The target is the CRISPR-associated endonuclease Cas2 from Candidatus Aenigmatarchaeota archaeon.

Target sequence: MYLIIFQLGSDSSAMKLKINRKLNKIGARMIQKSVWTHESAQKLIEIASFIRARGGKAMVLEANVVYE

Starting nanobody, numbered sequentially: QVQLVESGGGLVQPGGSLRLSCAASGFTLNNYDLYWVRQAPGKGPEWLSHMAPGTDDTKYTDSVKGRFTISRDNAKNTLYLQMNSLKPDDTAVYYCVAEAPDDWDEEYWGQGTQVTVSS

Backbone model:
């Protein structure tokens, strides 16, 4: 299972909505604000690259749940 | 009527340079968010760079920052990507993308141009 974690710049309201739309389109699930999970690393990496190309910060992590 | 056409791809040696062009017809590039996106064999699309509408504000993802330069010529309605210090990992099909800032469903893609970096 993979996570995307991102941080947007100062003019981020419209950009946040756009990124949420992109994440929903691929079937990602939100864990918290700016933290989403998906089974495909490649789909999350594309969105991370979009965020970075717009001047934001993003990373994609491989994660295993240890405690719920 | 709305069309983006990429050109300038080809075979180049590592360390070489290419300039990609993206000619637009049917709309004015300066009114759109503009991007270069590449897709390597067996991989998903990677968004590389952005140019904001109406300004010269540009951003780059880390993998190309300092090597690639996005630019727009409004008189020719053409977007460019200058690629320097090319590496084998830059081998991909390169697409220009135009996105309407007021209508996020309005997104236009070119057909792509192949860049191959091989020794």

All structures and outcomes here are computed predictions, and none has been confirmed by experiment.

## Variant 1

Trp104→Leu + Asp105→Glu changes two CDR3 residues. Trp104 rests against target Ala14, Leu17 and Lys18, while Asp105 forms a salt bridge with target Arg21. Against the starting design, the first reference, this variant is predicted to be a stronger binder.

Leu104 makes no lasting target contact, but Glu105 keeps the salt bridge and also packs against Arg21. The extra reach of glutamate may help, although neither mutation is tested alone. Both are carried forward as the new reference.

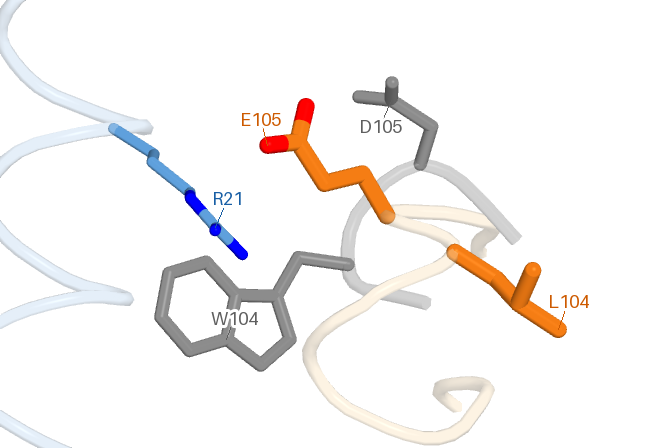
Trp104→Leu + Asp105→Glu near target Arg21, with old side chains gray, new ones orange and target residues blue. Dashes in these pictures mark polar contacts in a single prediction; the text counts only contacts that most of the models share.

## Variant 2

Glu99→Met + Ala100→Lys also lies in CDR3. Glu99 packs against target Lys18 and forms salt bridges with it and Lys22, while Ala100 has no stable contact. The predicted binding outcome, compared with the reference, is a gain.

Met99 gives up the salt bridges and lies against target Lys18 and Phe50, where a flexible hydrophobic chain plausibly suits the lysine's aliphatic stem and the aromatic ring. Lys100 does not engage the target. Elsewhere, binder His50 gains a hydrogen bond to target Arg54, binder Leu104 settles onto target Leu17 and Arg21, and binder Thr61 leaves target Arg52. The credit belongs to the pair, and this variant becomes the reference.

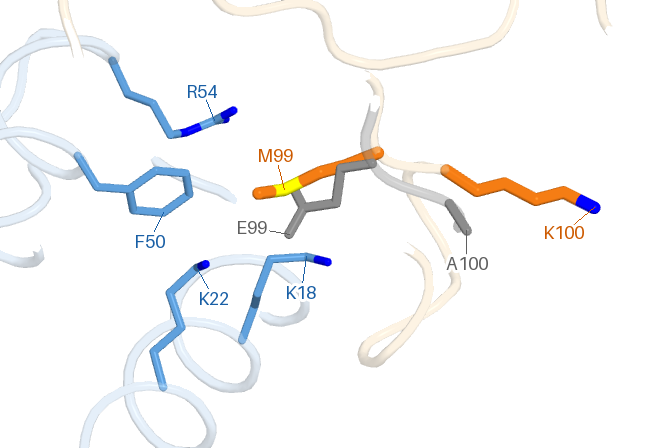
Glu99→Met + Ala100→Lys with target Lys18, Lys22, Phe50 and Arg54.

## Variant 3

Tyr35→Ala + Asp103→Leu spans CDR1 and CDR3. Tyr35 lies against target Phe50 and Arg54 and hydrogen-bonds to the arginine, while Asp103 has a backbone hydrogen bond with target Lys18. The double mutation severely compromises predicted affinity.

Neither new residue holds a target contact. Alanine has neither the ring nor the hydroxyl of tyrosine, which is a likely cost, though the lost bond at position 103 may contribute. The reference stands.

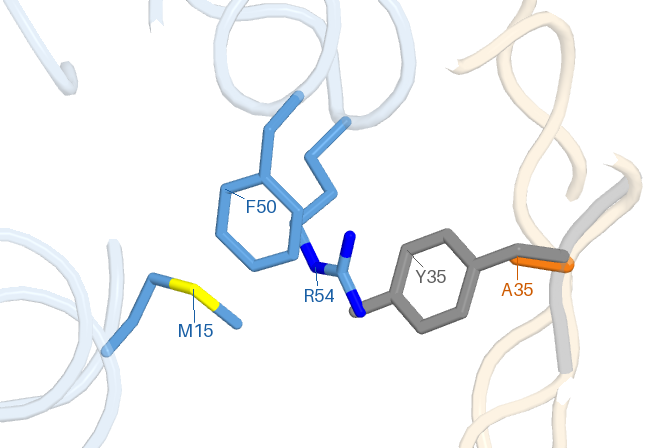
Tyr35→Ala with target Met15, Phe50 and Arg54.

## Variant 4

Pro101→Ile + Leu104→Arg replaces a CDR3 proline that only grazes target Ala14 and a leucine that rests on target Leu17, Lys18 and Arg21. There is reason to expect much weaker binding than with the reference.

The binder can no longer be placed reliably on the target. Arginine may be repelled by this basic patch, and removing proline may loosen the loop. Neither mutation is kept.

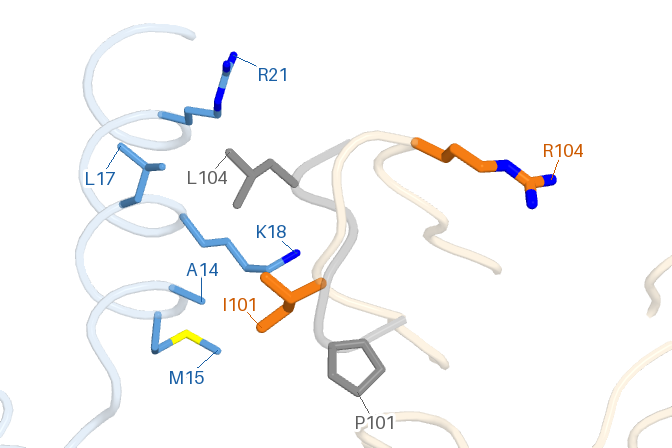
Overlay of Pro101→Ile + Leu104→Arg with target Ala14, Leu17, Lys18 and Arg21.

## Variant 5

Asp33→Lys + Pro101→Val alters the CDR1 aspartate that forms a salt bridge with target Arg54, along with the proline beside target Ala14. The variant is predicted to be a far weaker binder than the reference.

No dependable bound structure emerges. Putting a positive charge opposite Arg54 is a plausible cause, but its effect cannot be separated from that of valine. The pair is dropped.

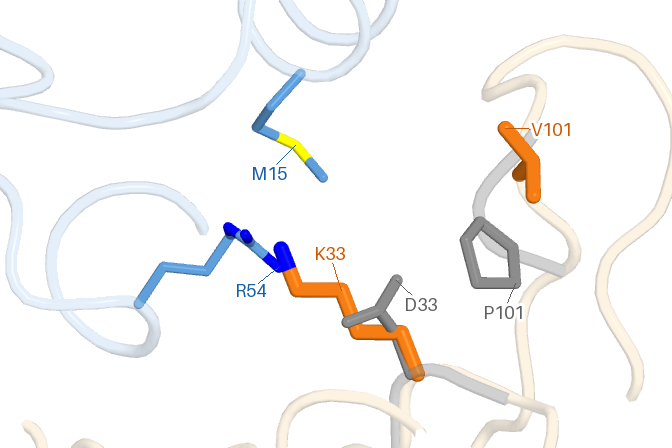
Overlay of Asp33→Lys + Pro101→Val with target Met15 and Arg54.

## Variant 6

In Lys100→Asp + Glu105→Asp, the original lysine has no stable target contact, and the glutamate forms salt bridges with target Arg21 and Lys25. Relative to the reference, the computed outcome for binding is a large loss.

The binding mode is uncertain, so contacts cannot explain the result. Reversing the charge at position 100 might reshape an already acidic CDR3, while position 105 keeps its charge on a shorter chain. The reference is unchanged.

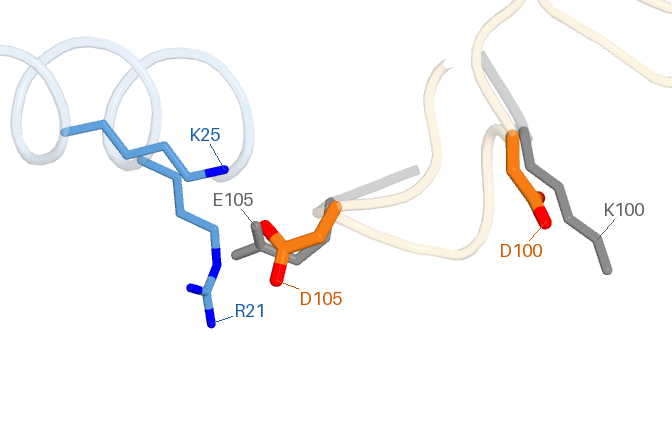
Overlay of Lys100→Asp + Glu105→Asp with target Arg21 and Lys25.

## Variant 7

Asp33→Pro + Leu104→Ile exchanges the acid paired with target Arg54 and the leucine against target Leu17, Lys18 and Arg21. Together these mutations sharply reduce modelled affinity.

The prediction settles on no clear complex. Proline removes the charge and restricts the backbone, and isoleucine branches closer to the backbone than leucine, so either could disturb the fit. Both are set aside.

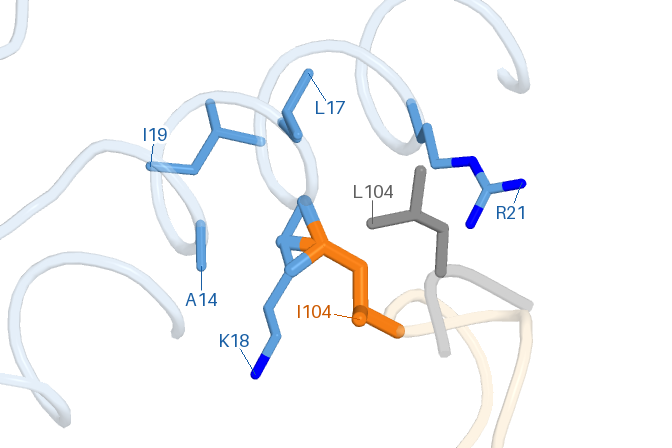
Leu104→Ile with target Leu17, Lys18 and Arg21.

## Variant 8

Lys100→Gly + Leu104→Trp removes a side chain with no lasting target contact and restores the starting tryptophan where leucine meets target Leu17, Lys18 and Arg21. Binding is expected to be much weaker than that of the reference.

There is no trustworthy pose to inspect. Glycine may make CDR3 too flexible, and tryptophan, though accommodated in the starting design, may not suit the present loop. The reference stays.

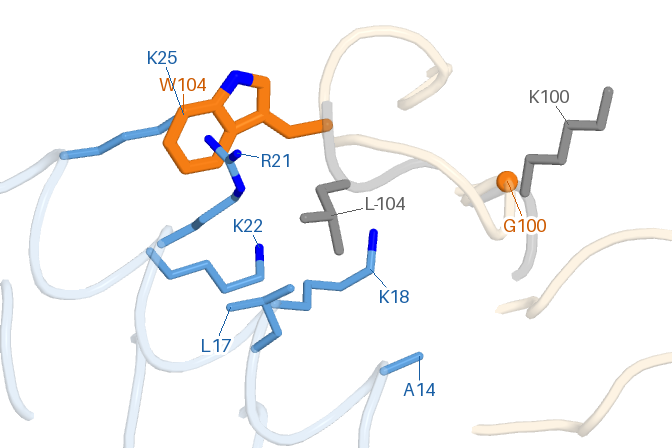
Overlay of Lys100→Gly + Leu104→Trp with target Leu17, Lys18, Arg21 and Lys22.

## Variant 9

Leu104→Trp + Glu105→Asp returns both positions to their starting residues. In the reference, Leu104 touches target Leu17, Lys18 and Arg21, and Glu105 pairs with target Arg21 and Lys25. This variant is modelled as a far weaker binder.

Its placement on the target is unresolved, and it is not kept. Because it amounts to the starting design with only Glu99→Met + Ala100→Lys, the benefit of that pair appears to depend on the rest of CDR3.

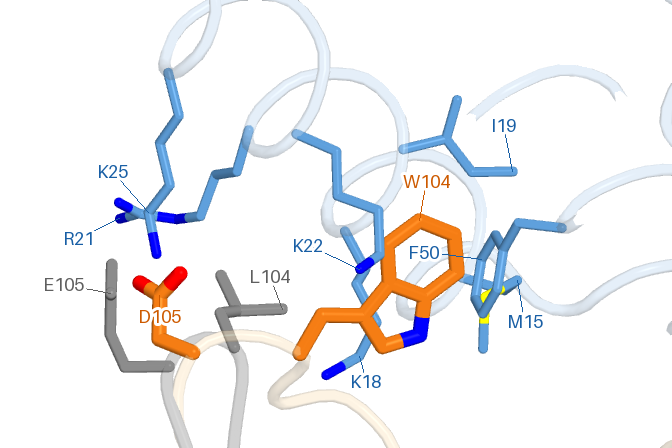
Overlay of Leu104→Trp + Glu105→Asp with target Lys18, Arg21, Lys22 and Lys25.

## Variant 10

His50→Val + Asp103→Tyr changes a CDR2 histidine that packs against and hydrogen-bonds to target Arg54, plus the aspartate with a backbone hydrogen bond to target Lys18. The predicted result is a large loss of binding against the reference.

Val50 only brushes target Ala53 and Arg54, and Tyr103 finds no stable partner. The binder shifts, separating its Lys59 from target Gly55 and costing Leu104 its packing and Glu105 its salt bridge with target Arg21. Weakening two attachment points at once probably unsettles the wider interface. Neither mutation is retained.

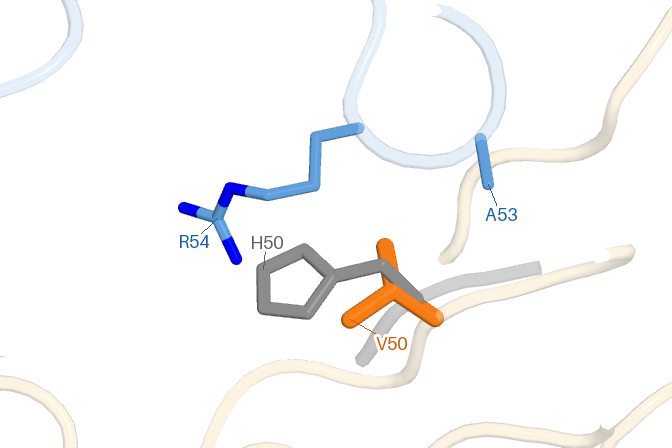
His50→Val with target Ala53 and Arg54.

## Variant 11

Tyr35→Pro + Leu104→Phe replaces the tyrosine on target Phe50 and Arg54 and the leucine on target Leu17, Lys18 and Arg21. The pair greatly compromises computed affinity.

No reliable docking is found. Proline cannot supply tyrosine's ring or hydrogen bond and may distort the strand, while phenylalanine may crowd the leucine site. The reference holds.

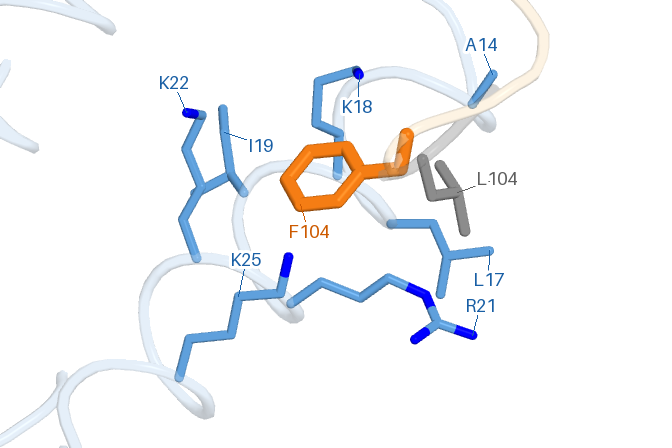
Overlay of Leu104→Phe with target Leu17, Lys18 and Arg21.

## Variant 12

Lys59→Arg + Leu104→His alters a CDR2 lysine lying against target Arg54 and Gly55, together with the leucine that covers target Leu17, Lys18 and Arg21. There is reason to expect weaker binding than with the reference.

Arg59 still touches Arg54 but not Gly55, and His104 trades leucine's packing for a backbone hydrogen bond with target Lys18. That bond probably does not repay the packing lost at the two sites. The variant is dropped.

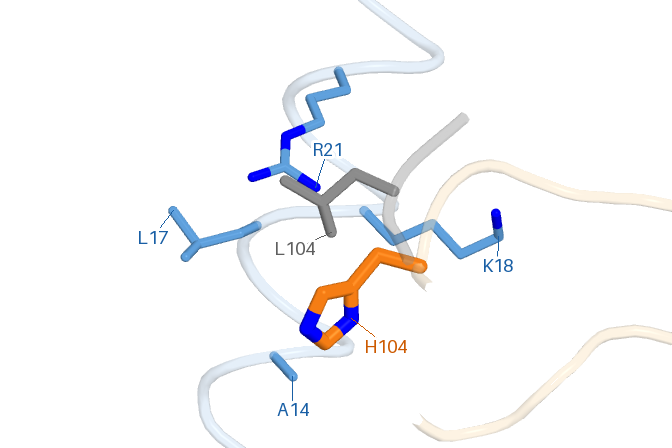
Leu104→His with target Ala14, Leu17, Lys18 and Arg21.

## Variant 13

Tyr35→Phe + His50→Glu changes two residues that both pack against and hydrogen-bond to target Arg54, with Tyr35 also touching target Phe50. This variant of the reference is predicted to be a much weaker binder.

Its bound geometry is uncertain. Phenylalanine lacks the hydroxyl and glutamate lacks histidine's ring, which suggests that extra negative charge cannot replace a close fit around Arg54. The reference remains in place.

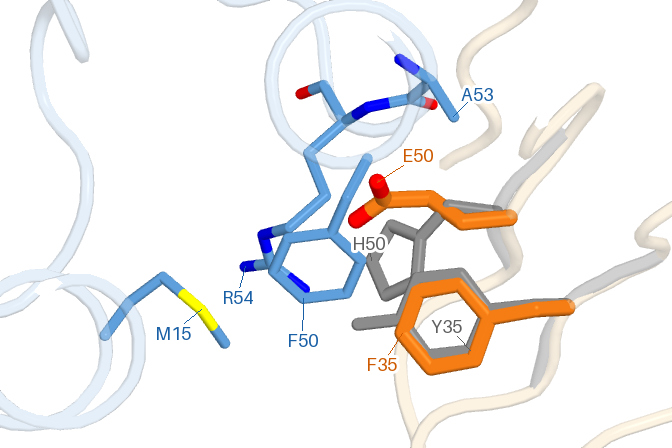
Overlay of Tyr35→Phe + His50→Glu with target Phe50, Ala53 and Arg54.

## Variant 14

Lys59→Glu + Pro101→Asp puts acids in place of the lysine on target Arg54 and Gly55 and the proline that grazes target Ala14. With the reference as the point of comparison, the modelled binding outcome is a loss.

Glu59 keeps the lysine's contacts, and Asp101 packs against target Met15 and forms a salt bridge with target Arg54. Binder Lys100 also gains a backbone hydrogen bond with target Lys18. These contacts do not explain the loss, which might reflect the cost of burying charge or freeing the loop. Neither acid is carried forward.

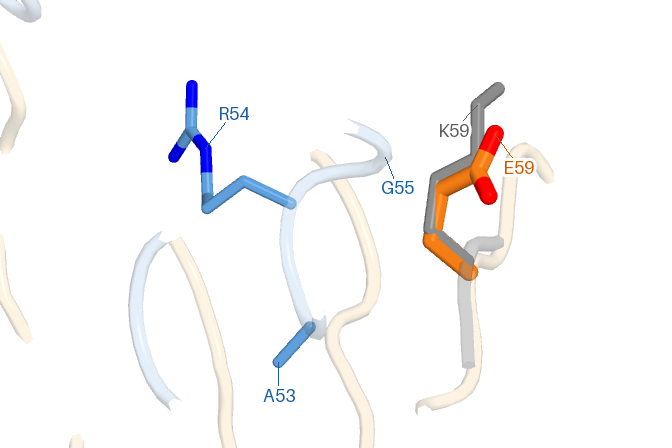
Lys59→Glu with target Ala53, Arg54 and Gly55.

## Variant 15

His50→Glu + Pro101→Phe replaces the histidine bonded to target Arg54 and the proline lightly touching target Ala14. These mutations cut predicted affinity steeply.

The binder has no well-defined position. Glutamate again may be a poor substitute for the histidine ring, and phenylalanine may be too bulky for position 101, but their effects are confounded. The reference is retained.

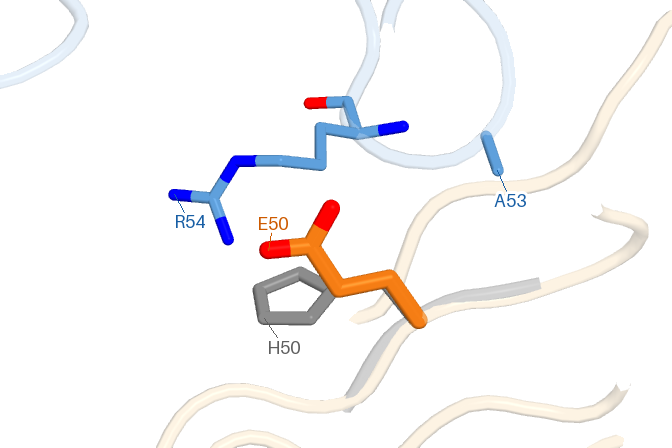
Overlay of His50→Glu with target Ala53 and Arg54.

## Variant 16

Asp33→His + Tyr35→Val changes both CDR1 partners of target Arg54. Asp33 supplies a salt bridge, and Tyr35 a hydrogen bond and packing that extends to target Phe50. Binding is expected to become far weaker.

No convincing complex is predicted. Histidine carries no negative charge and valine is short and nonpolar, so Arg54 probably loses much of its support. Both mutations are discarded.

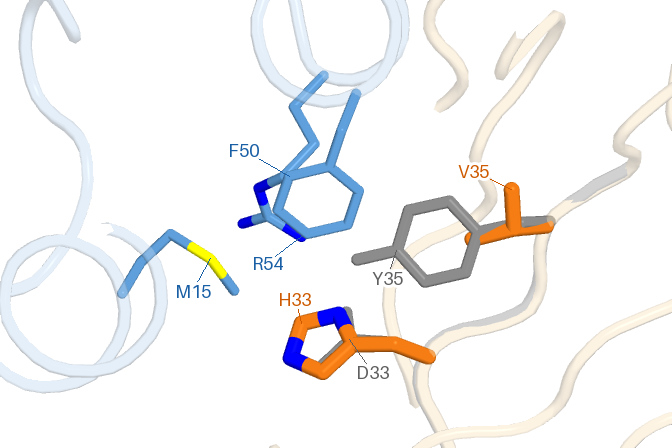
Overlay of Asp33→His + Tyr35→Val with target Met15, Phe50 and Arg54.

## Variant 17

Asp103→Pro + Glu105→Asp alters the aspartate with a backbone hydrogen bond to target Lys18 and the glutamate paired with target Arg21 and Lys25. The variant is predicted to be a stronger binder than the reference.

Pro103 makes no lasting contact, while Asp105 forms salt bridges with target Lys18 and Arg21. Binder Met99 now reaches target Met15, and binder Pro101 packs against target Ala14 and Met15. In exchange, binder Leu104 leaves target Leu17 and Arg21, and binder Glu107 loses its salt bridge with target Lys22.

Glu105→Asp also appears in variants 6 and 9, both large predicted losses, so context seems to matter. Proline may hold the loop in a shape that suits the shorter acid. This variant becomes the reference.

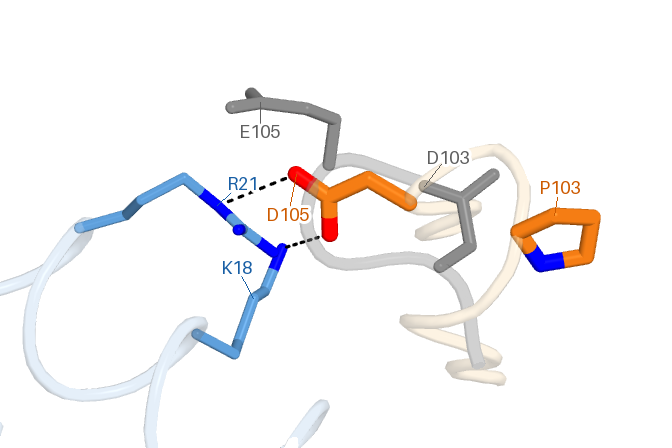
Overlay of Asp103→Pro + Glu105→Asp with target Lys18 and Arg21.

## Variant 18

His50→Gln + Lys59→Trp changes two CDR2 residues. His50 packs against and hydrogen-bonds to target Arg54, and Lys59 lies along target Arg54 and Gly55. The computed outcome against the reference is a large loss of binding.

The binder's orientation cannot be established. Glutamine can hydrogen-bond but lacks a ring, and tryptophan may not fit where the slender lysine lies. Neither is adopted.

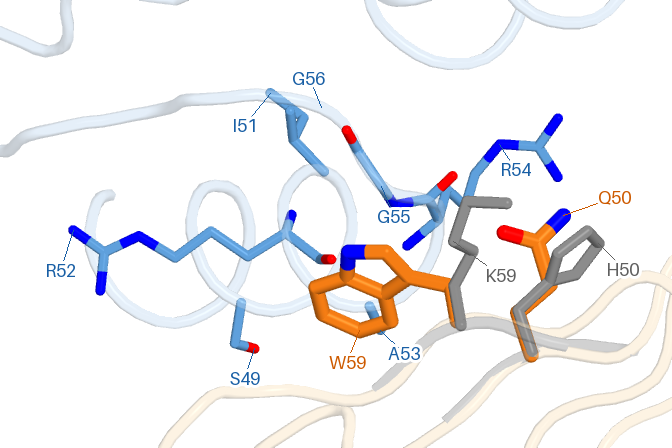
Overlay of His50→Gln + Lys59→Trp with target Ala53, Arg54 and Gly55.

## The resulting design

Variant 17 is the best design overall, with a confidently modelled interface and far stronger predicted binding than the start. It carries Glu99→Met + Ala100→Lys + Asp103→Pro + Trp104→Leu, with position 105 back at its original aspartate.

Final sequence: QVQLVESGGGLVQPGGSLRLSCAASGFTLNNYDLYWVRQAPGKGPEWLSHMAPGTDDTKYTDSVKGRFTISRDNAKNTLYLQMNSLKPDDTAVYYCVAMKPDPLDEEYWGQGTQVTVSS

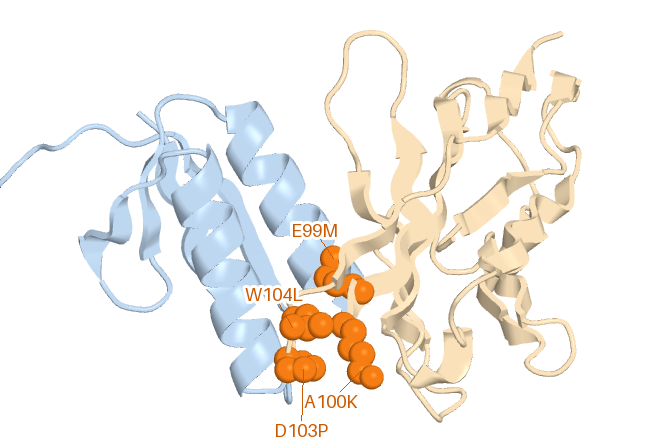
The final complex, with the target pale blue, the binder pale orange and side chains that differ from the start as orange spheres.

## What this target wants

The predictions favor a binder that surrounds target Arg54, using an acid at position 33, tyrosine's ring and hydroxyl at 35, histidine at 50 and a slender lysine at 59. Every variant that changes one of these has weaker predicted binding, though always alongside a second mutation. The framework extends this patch, with binder Trp47 on target Ser49 and Phe50 and binder Pro45 on target Glu46, neither of which is varied.

In CDR3, the predictions favor nonpolar packing beside acidic residues. Binder Met99 lies against target Met15, Lys18 and Phe50, Pro101 against target Ala14, Met15 and Lys18, and Asp102 against target Ala14. Binder Asp105 pairs with target Lys18 and Arg21, and binder Glu107 with Lys18. Lys100, Pro103 and Leu104 in the binder may matter mainly through loop shape, so a lack of direct contact does not make them free to change.

The predictions argue against removing the rings or the acid around target Arg54, replacing binder Pro101, or putting aromatic or basic residues at position 104. They also discourage adding acids simply because the target surface is basic, and favor judging each charge together with the packing and loop shape around it.